Mutating a minibinder against a gamma carbonic anhydrase family protein

The target is a gamma carbonic anhydrase family protein from Peptostreptococcaceae: MIKSFCGIEPQIEESVYVSESADIIGKVKIGKNSSVWYNAVVRGDDEEIIIGENTNIQDGSVLHGEEKTIIGNNVTVGHRAIVHGAKIGDNSLIGMGAIVLDGAEIGEHCLVGAGALVTSNKKFEDGMLIIGSPAKAIRPLTDEEKKNLEKSADLYVKTAEEHK

The starting binder is: GISIELIQSFVRNSRDEVRAYLRDGLPEHAENIRDIYHSVFEDLKEQMGGRDPEALAENDEMFAEMMEEVEEALAR

Predicted starting complex, target first:
């Protein structure tokens, strides 16, 4: 459901796909062509949650935090990921089951591998492969890998149209 | 340095993610993420410099299985 909290309602662009089982609450902004999938929770009842354009928040994921949660453009947030009070740069991919905690900053065109744990206040530069628990930057991504991160977001925009 | 445990965890998590996309009926998404993860795995394997060949062979088999699963789904 989409719900106001303390008189503040989510601001969701018309083109956004919101599944019937997603919960979006309070101080939330979602940009054009983004999507929020089944059983995802986007709860802006403490700090604001900002989601850019062409970004997908996949099934069972949780966005919340005691600091602002800022997700850029063309980002994939994989199944059951948690982004809690963190910043994710444009064109990055958060793998399924990954956890990104308060104060963390993920740059643009980064891959956070499935199941990774990005601990509080960790800062990662643009274009990095980030894996493990606790997560570490292993190497820069190749140009082909970066193109495939962008493709992930593009595929989900197309998939969301099929679910409307 | 890269540990064998990190690589094994990465490969298992990657397989689970690819399979999740396949179960969702999204074979093009599965193909895309598999290609990224295979590229990463080949590089991590190279960084091991020949260490732990039996463990790496098991990971090679996991990727071969993922490749078949994705190709089969794309053919449907």
């Amino acid at each position: 459901m989409i719900k106001s909290f303390c008189g503040i309602e989510p601001q969701i662009e018309e083109s956004v796909y919101v599944s019937e089982s997603a919960d979006i609450i309070g101080k939330v902004k979602i940009g054009k062509n983004s999507s929020v999938w089944y059983n995802a929770v986007v709860r802006g009842d403490d700090e604001e949650i900002i989601i850019g354009e062409n970004t997908n928040i996949q099934d069972g994921s949780v966005l919340h935090g005691e600091e602002k949660t800022i997700i850029g453009n063309n980002v994939t947030v994989g199944h059951r990921a948690i982004v809690h009070g963190a910043k994710i740069g444009d064109n990055s991919l958060i793998g399924m089951g990954a956890i990104v905690l308060d104060g963390a900053e993920i740059g643009e065109h980064c891959l956070v591998g499935a199941g990774a744990l990005v601990t509080s206040n960790k800062k990662f530069e643009d274009g990095m492969l980030i894996i493990g628990s606790p997560a570490k930057a292993i190497r820069p991504l190749t140009d082909e890998e970066k193109k495939n991160l962008e493709k992930s977001a593009d595929l989900y925009v197309k998939t969301a149209e099929e679910h409307k | 340095g890269i540990s064998i445990e990190l690589i094994q965890s990465f490969v298992r998590n990657s397989r689970d993610e690819v399979r999740a996309y396949l179960r969702d009926g999204l074979p093009e998404h599965a193909e895309n993420i598999r290609d990224i993860y295979h590229s990463v795995f080949e590089d991590l394997k190279e960084q091991m410099g020949g260490r732990d060949p039996e463990a790496l062979a098991e990971n090679d088999e996991m990727f071969a299985e993922m490749m078949e699963e994705v190709e089969e789904a794309l053919a449907r």

Every structure and binding outcome here is predicted from a modelled interface, not measured.

Is a candidate carrying L6F, N32H and S39Y likely to gain or lose affinity relative to the starting binder?

Prediction: Likely to lose a great deal. Originally, binder Leu6 rests against target Ile131, while binder Asn32 and Ser39 hydrogen-bond to the target's Asn148 backbone and Glu145, respectively. Bulkier rings may fit these sites poorly, but the candidate cannot be placed reliably. The starting binder remains the current lead.

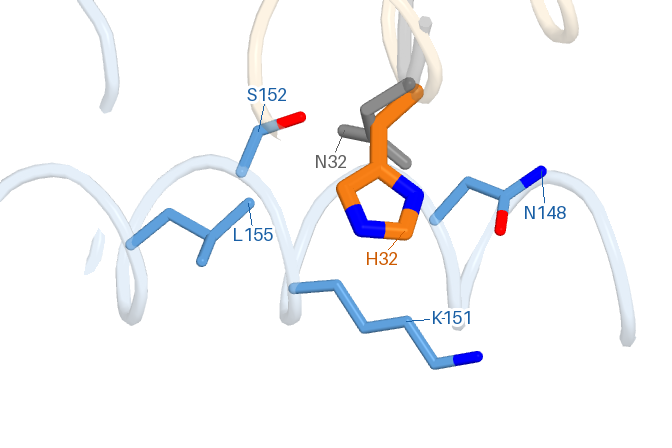
N32H is shown near target Asn148 and Lys151, with the old side chain gray, the new one orange and target residues blue. Here and below, any dashes link polar atoms that lie close in one sampled model; the text goes by what most predictions agree on, which may be fewer bonds.

Could E17N and N32E give the binder a tighter hold?

Prediction: No, a far looser hold. Binder Glu17 and Asn32 hydrogen-bond to the target backbone at Met96 and Asn148. Shortening the first and removing the second's donor group could break both links, though no dependable complex emerges to confirm this.

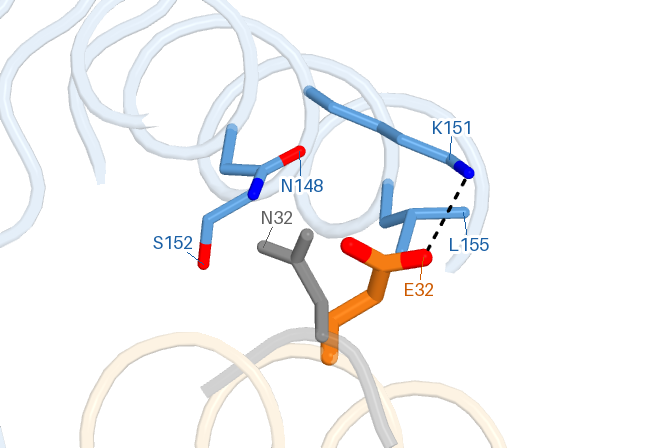
N32E is shown near target Asn148, Lys151 and Ser152.

If the candidate with D24G and Y37F were made, would it lose grip?

Prediction: Yes, its grip would loosen sharply. Glycine removes the hydrogen bond from binder loop residue Asp24 to target His79. In helix 2, binder Phe37 only grazes target Leu111, where tyrosine sits snugly. Either loss could matter.

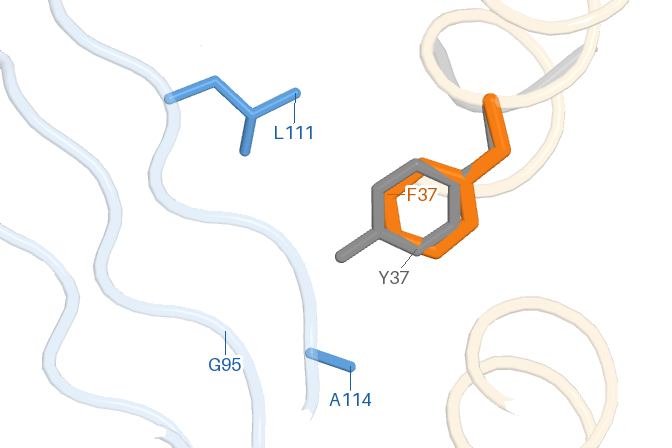
Y37F is shown near target Gly95, Leu111 and Ala114.

Do R15M and E61A make the binder stick better?

Prediction: Yes, they improve binding, and this candidate becomes the current lead. These positions, in binder helices 1 and 3, make no lasting target contact before or after, so contacts do not explain the gain.

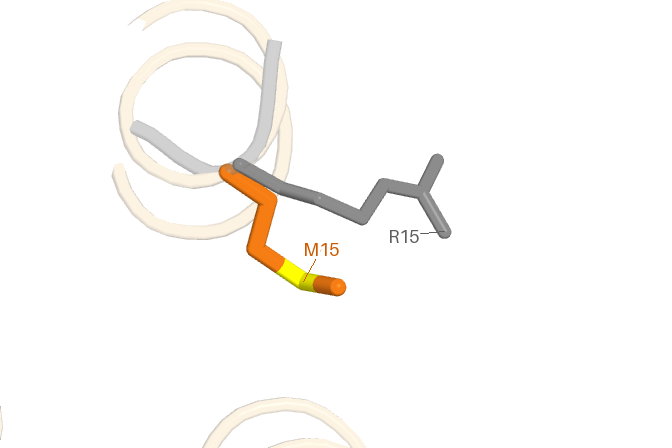
R15M is shown with no target residue close enough to draw.

Are V11A and Q47R likely to raise or lower the current lead's affinity?

Prediction: Likely to lower it greatly. Binder position 11 stays off the target. In helix 2, Gln47 skims target Ile138, whereas its replacement leans against the similarly charged target Arg139. Binder Leu44 gains target Ile131, and binder Glu17 loses target Ala114. Neither mutation can be blamed individually.

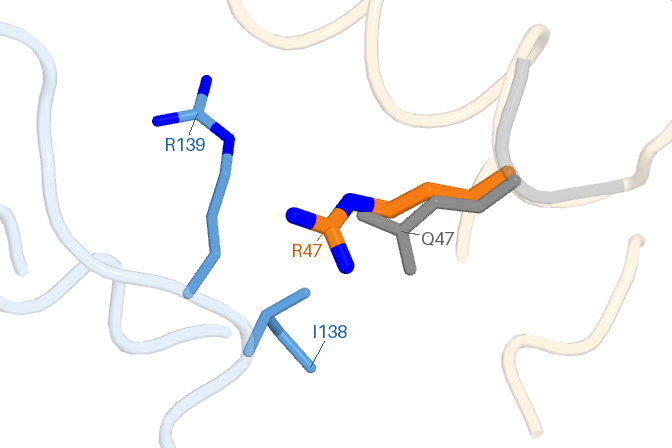
Q47R is shown near target Ile138 and Arg139.

Could L26I and D35E tighten the binder's hold?

Prediction: No, the hold becomes much looser. In the current lead, loop residue Leu26 only brushes target Tyr156 and Thr159, and binder Asp35 brushes target Asn148. The candidate has no trustworthy placement, and such light contacts leave the drop unexplained.

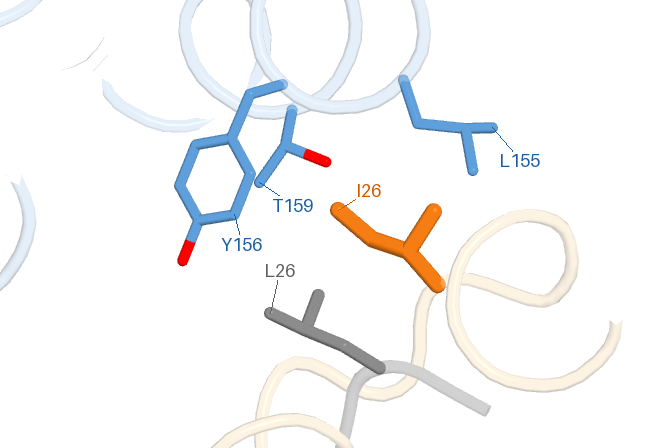
L26I is overlaid on the earlier design's pose near target Leu155, Tyr156 and Thr159.

Would a candidate with I7V, D16A and Q47R lose grip?

Prediction: No, its grip would tighten, making it the current lead. Binder position 7 remains out of contact, Ala16 newly grazes target Met96, and binder Arg47 settles against target Ile138, still near Arg139. Binder His29 gains a hydrogen bond to the target's Leu155 backbone and binder Leu44 reaches target Ile131, while some helix 1 contacts disappear. Q47R has now accompanied both a predicted loss and a gain, so its companions appear to matter.

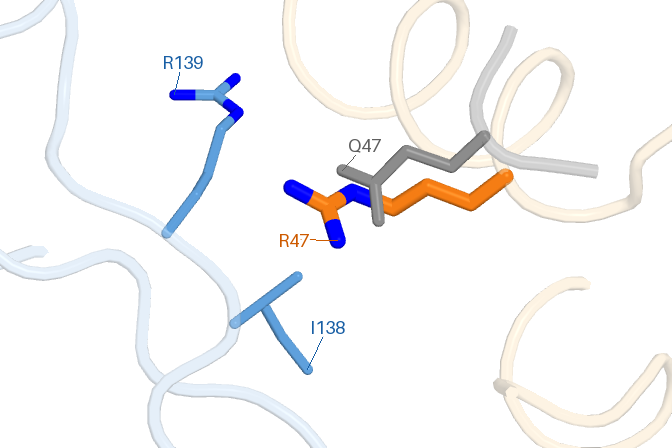
Q47R is shown beside target Ile138 and Arg139.

Does the binder stick better with L6I, L26A and N32T?

Prediction: No, binding is far worse, with no clear bound arrangement. The original binder residues touch target Ile131, Thr159 and Asn148, respectively. Alanine offers less surface, and isoleucine and threonine branch near the backbone, which may disturb the fit of the helices.

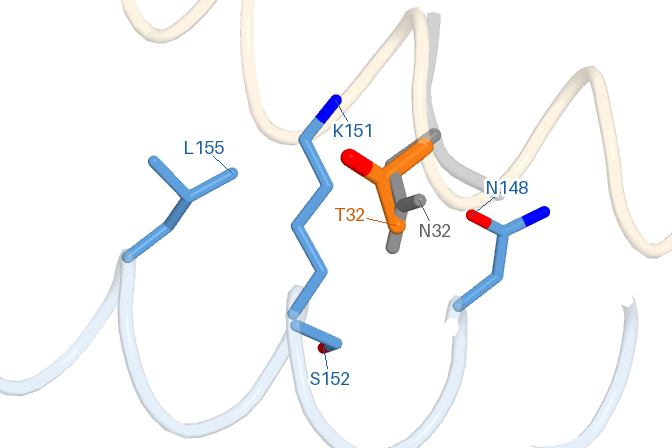
N32T is shown near target Asn148, Lys151 and Leu155.

Is the candidate with N13M and E17W likely to gain or lose affinity?

Prediction: Likely to lose heavily. In binder helix 1, both new side chains touch more of the target, with tryptophan reaching Thr76, Gly78 and Leu93. However, the hydrogen bonds to the target backbone at Ala114 and Met96 vanish, as does binder Asp24's bond to target His79. Extra bulk seems a poor substitute for well-placed polar groups.

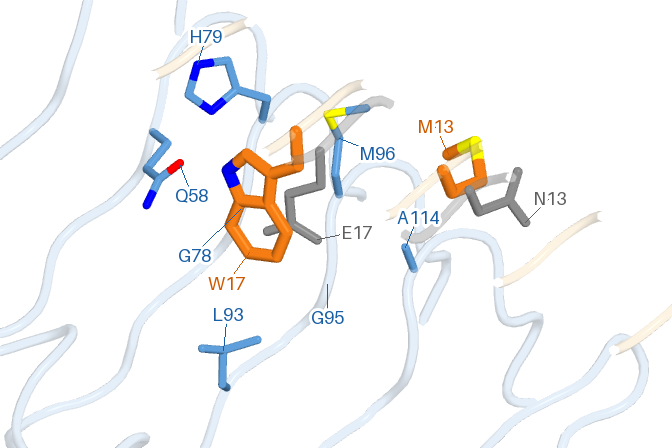
E17W and N13M are shown near target Leu93, Gly95, Met96 and Ala114.

Could R34Y and M67K give a tighter hold?

Prediction: Yes, a tighter hold, and both mutations join the current lead. These sites in binder helices 2 and 3 have no persistent target contact in either form. An effect on the binder's own fold is possible, but the contacts offer no explanation.

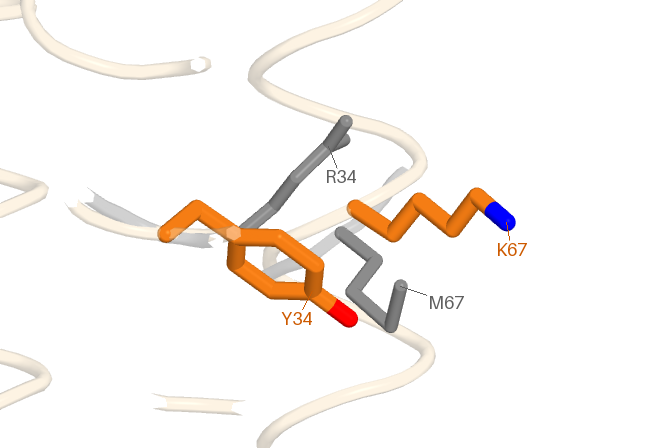
R34Y and M67K are shown with no target residue close enough to draw.

Would H29L and R47Y cost the binder grip?

Prediction: Yes, its grip would loosen greatly. Binder His29 hydrogen-bonds to target Thr159 in the current lead, whereas leucine lies against target Ser152 and Tyr156 without that bond. Binder Tyr47 keeps the contact with target Ile138 and removes the like-charge pairing, while binder Tyr37 loses its bond to the target's Ala114 backbone. The lost bonds may outweigh any electrostatic relief.

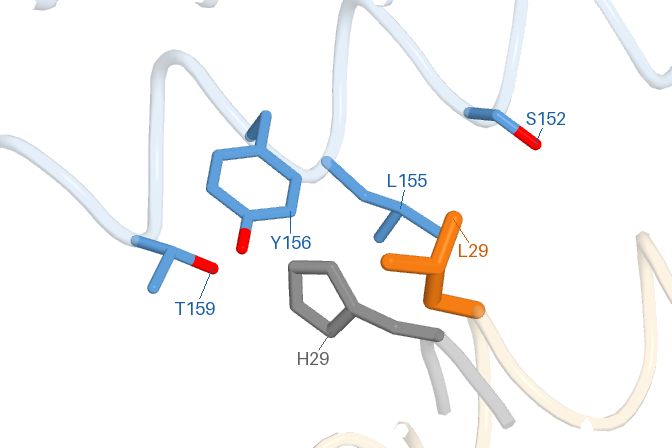
H29L is shown near target Ser152, Tyr156 and Thr159.

Do Y21W and L44T help the binder stick?

Prediction: No, they make binding much worse. Binder Tyr21 hydrogen-bonds to target Gln58 and touches target Tyr156, while binder Leu44 covers target Ile131. Tryptophan may crowd the first site and threonine underfill the second, although the candidate's placement is too uncertain to tell.

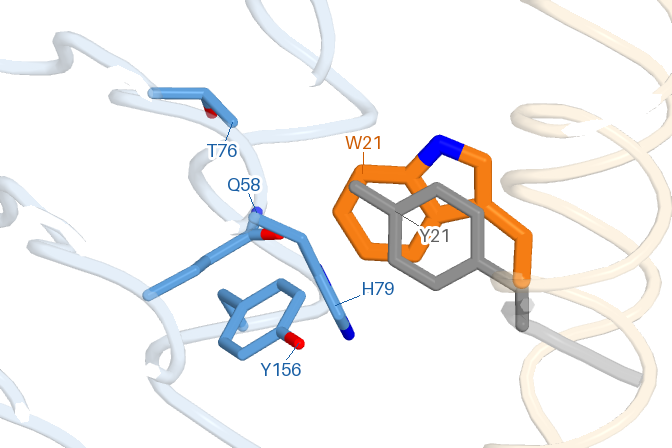
Y21W is shown near target Gln58, His79 and Tyr156.

Is affinity likely to rise or fall with E17D, V40Q and L44S?

Prediction: Likely to fall steeply. Binder Asp17 bonds to target His79 instead of the Met96 backbone. Binder Gln40 leaves target Leu129 and bonds to the target's Ala114 backbone, while binder Ser44 hardly reaches target Ile131. The binder shifts, and its Leu6 and Phe10 lose Ile131, suggesting that polar replacements suit this hydrophobic patch poorly.

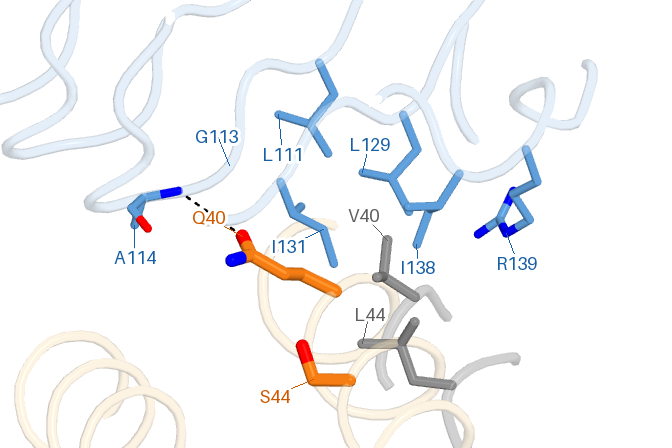
V40Q and L44S are shown near target Ala114, Leu129 and Ile131.

Could N13D and E17Y strengthen the hold?

Prediction: No, a far looser hold. Both binder positions keep their neighbours but lose their hydrogen bonds to the target backbone at Ala114 and Met96, and binder Tyr37 loses its backbone bond too. Proximity alone again appears insufficient.

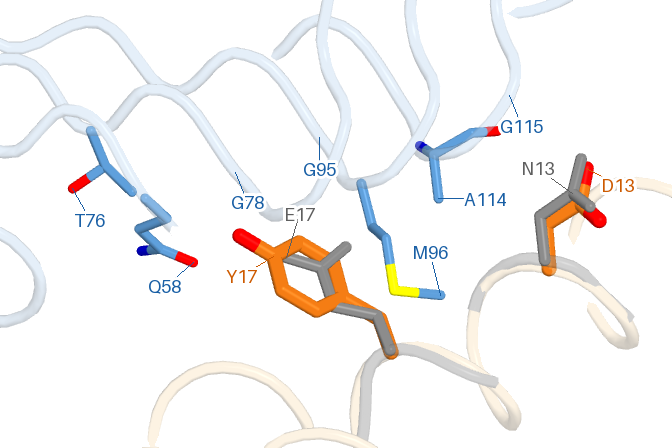
E17Y and N13D are shown near target Gly95, Met96 and Ala114.

If A16S and Y21H were introduced, would the binder lose grip?

Prediction: No, its grip stays about the same, and the current lead is kept. Binder position 16 still skims target Met96. Binder His21 gives up target Gln58 but hydrogen-bonds to target Tyr156, which may compensate. Binder Tyr37 loses its backbone bond here too, so that bond alone seems dispensable.

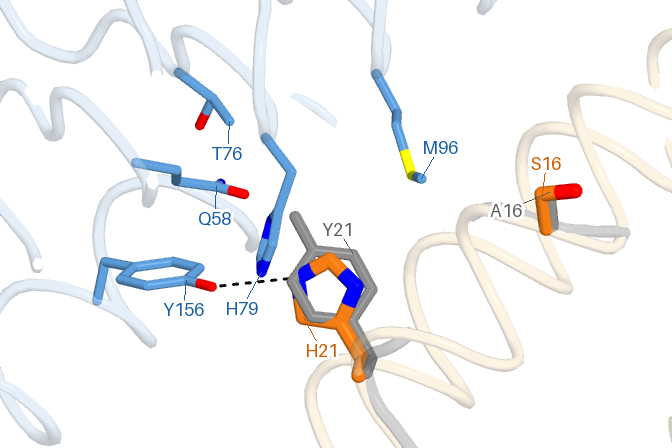
Y21H and A16S are shown near target Gln58, Met96 and Tyr156.

Does the candidate with L6G, A20I and D35T stick better?

Prediction: No, binding is far worse. Binder Ile20 meets target His79 and Met96 more fully than alanine does, and binder position 35 still only brushes target Asn148. Binder Gly6, however, abandons target Ile131 and may destabilize helix 1, plausibly outweighing the added contact.

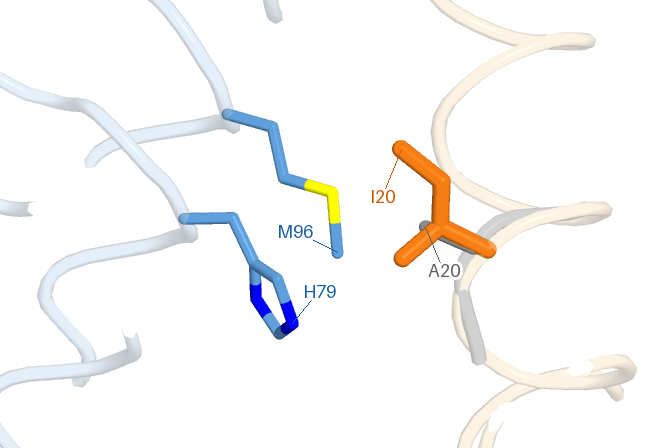
A20I is shown near target His79 and Met96.

Is a candidate with Y37N and V40K likely to gain or lose affinity?

Prediction: Likely to lose a great deal. Binder Tyr37 and Val40 cover target Leu111 and Leu129. A small amide and a charged chain are probably poor partners for these leucines, though no reliable arrangement is found for the candidate.

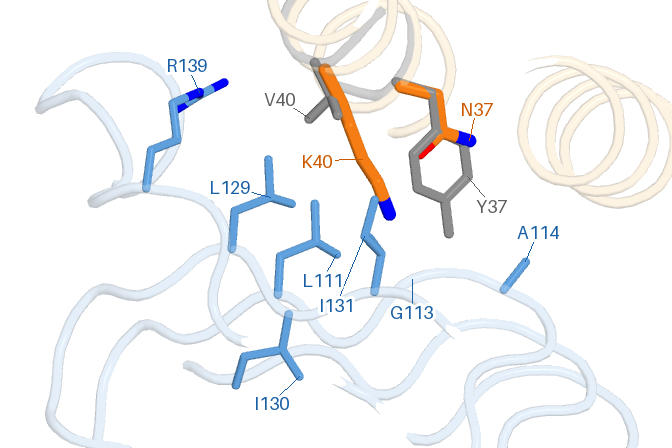
V40K and Y37N are shown near target Leu111, Ala114 and Leu129.

The best design overall carries I7V, R15M, D16A, R34Y, Q47R, E61A and M67K. Its interface is confidently modelled, and it is predicted to bind far better than the start: GISIELVQSFVRNSMAEVRAYLRDGLPEHAENIYDIYHSVFEDLKERMGGRDPEALAENDAMFAEMKEEVEEALAR

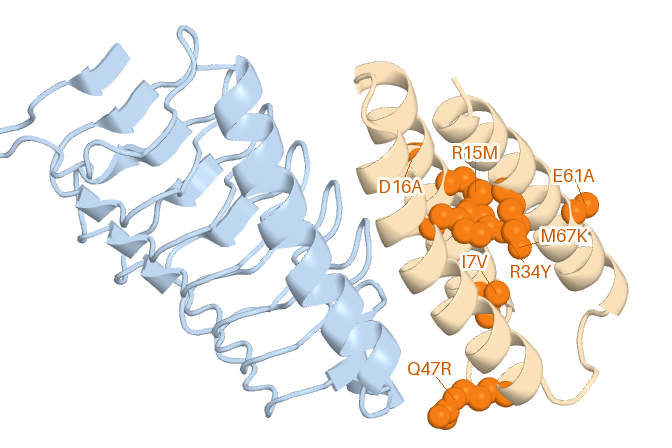
The final complex shows the target in pale blue and the binder in pale orange, with mutated side chains as orange spheres.

The predictions favor hydrophobic binder residues over the target's nonpolar surface: Leu6, Phe10 and Leu44 on target Ile131, Val40 on target Leu129, Ile33 on target Leu93, and Tyr37 on target Leu111. They also favor polar binder side chains of suitable reach, particularly Asn13, Glu17 and Asn32, which bond to the target backbone at Ala114, Met96 and Asn148.

Further modelled hydrogen bonds join binder Asp24, His29 and Ser39 to target His79, Thr159 and Glu145, and binder Asp43 forms a salt bridge with target Arg139. Binder position 21 appears to accept either tyrosine or histidine.

The predictions argue against shrinking the hydrophobic anchors, making them polar, or trading backbone hydrogen bonds for bulk. Because mutations come in groups, these preferences remain inferences, but every predicted gain leaves the central residues intact and changes positions at the edge of the interface or away from it.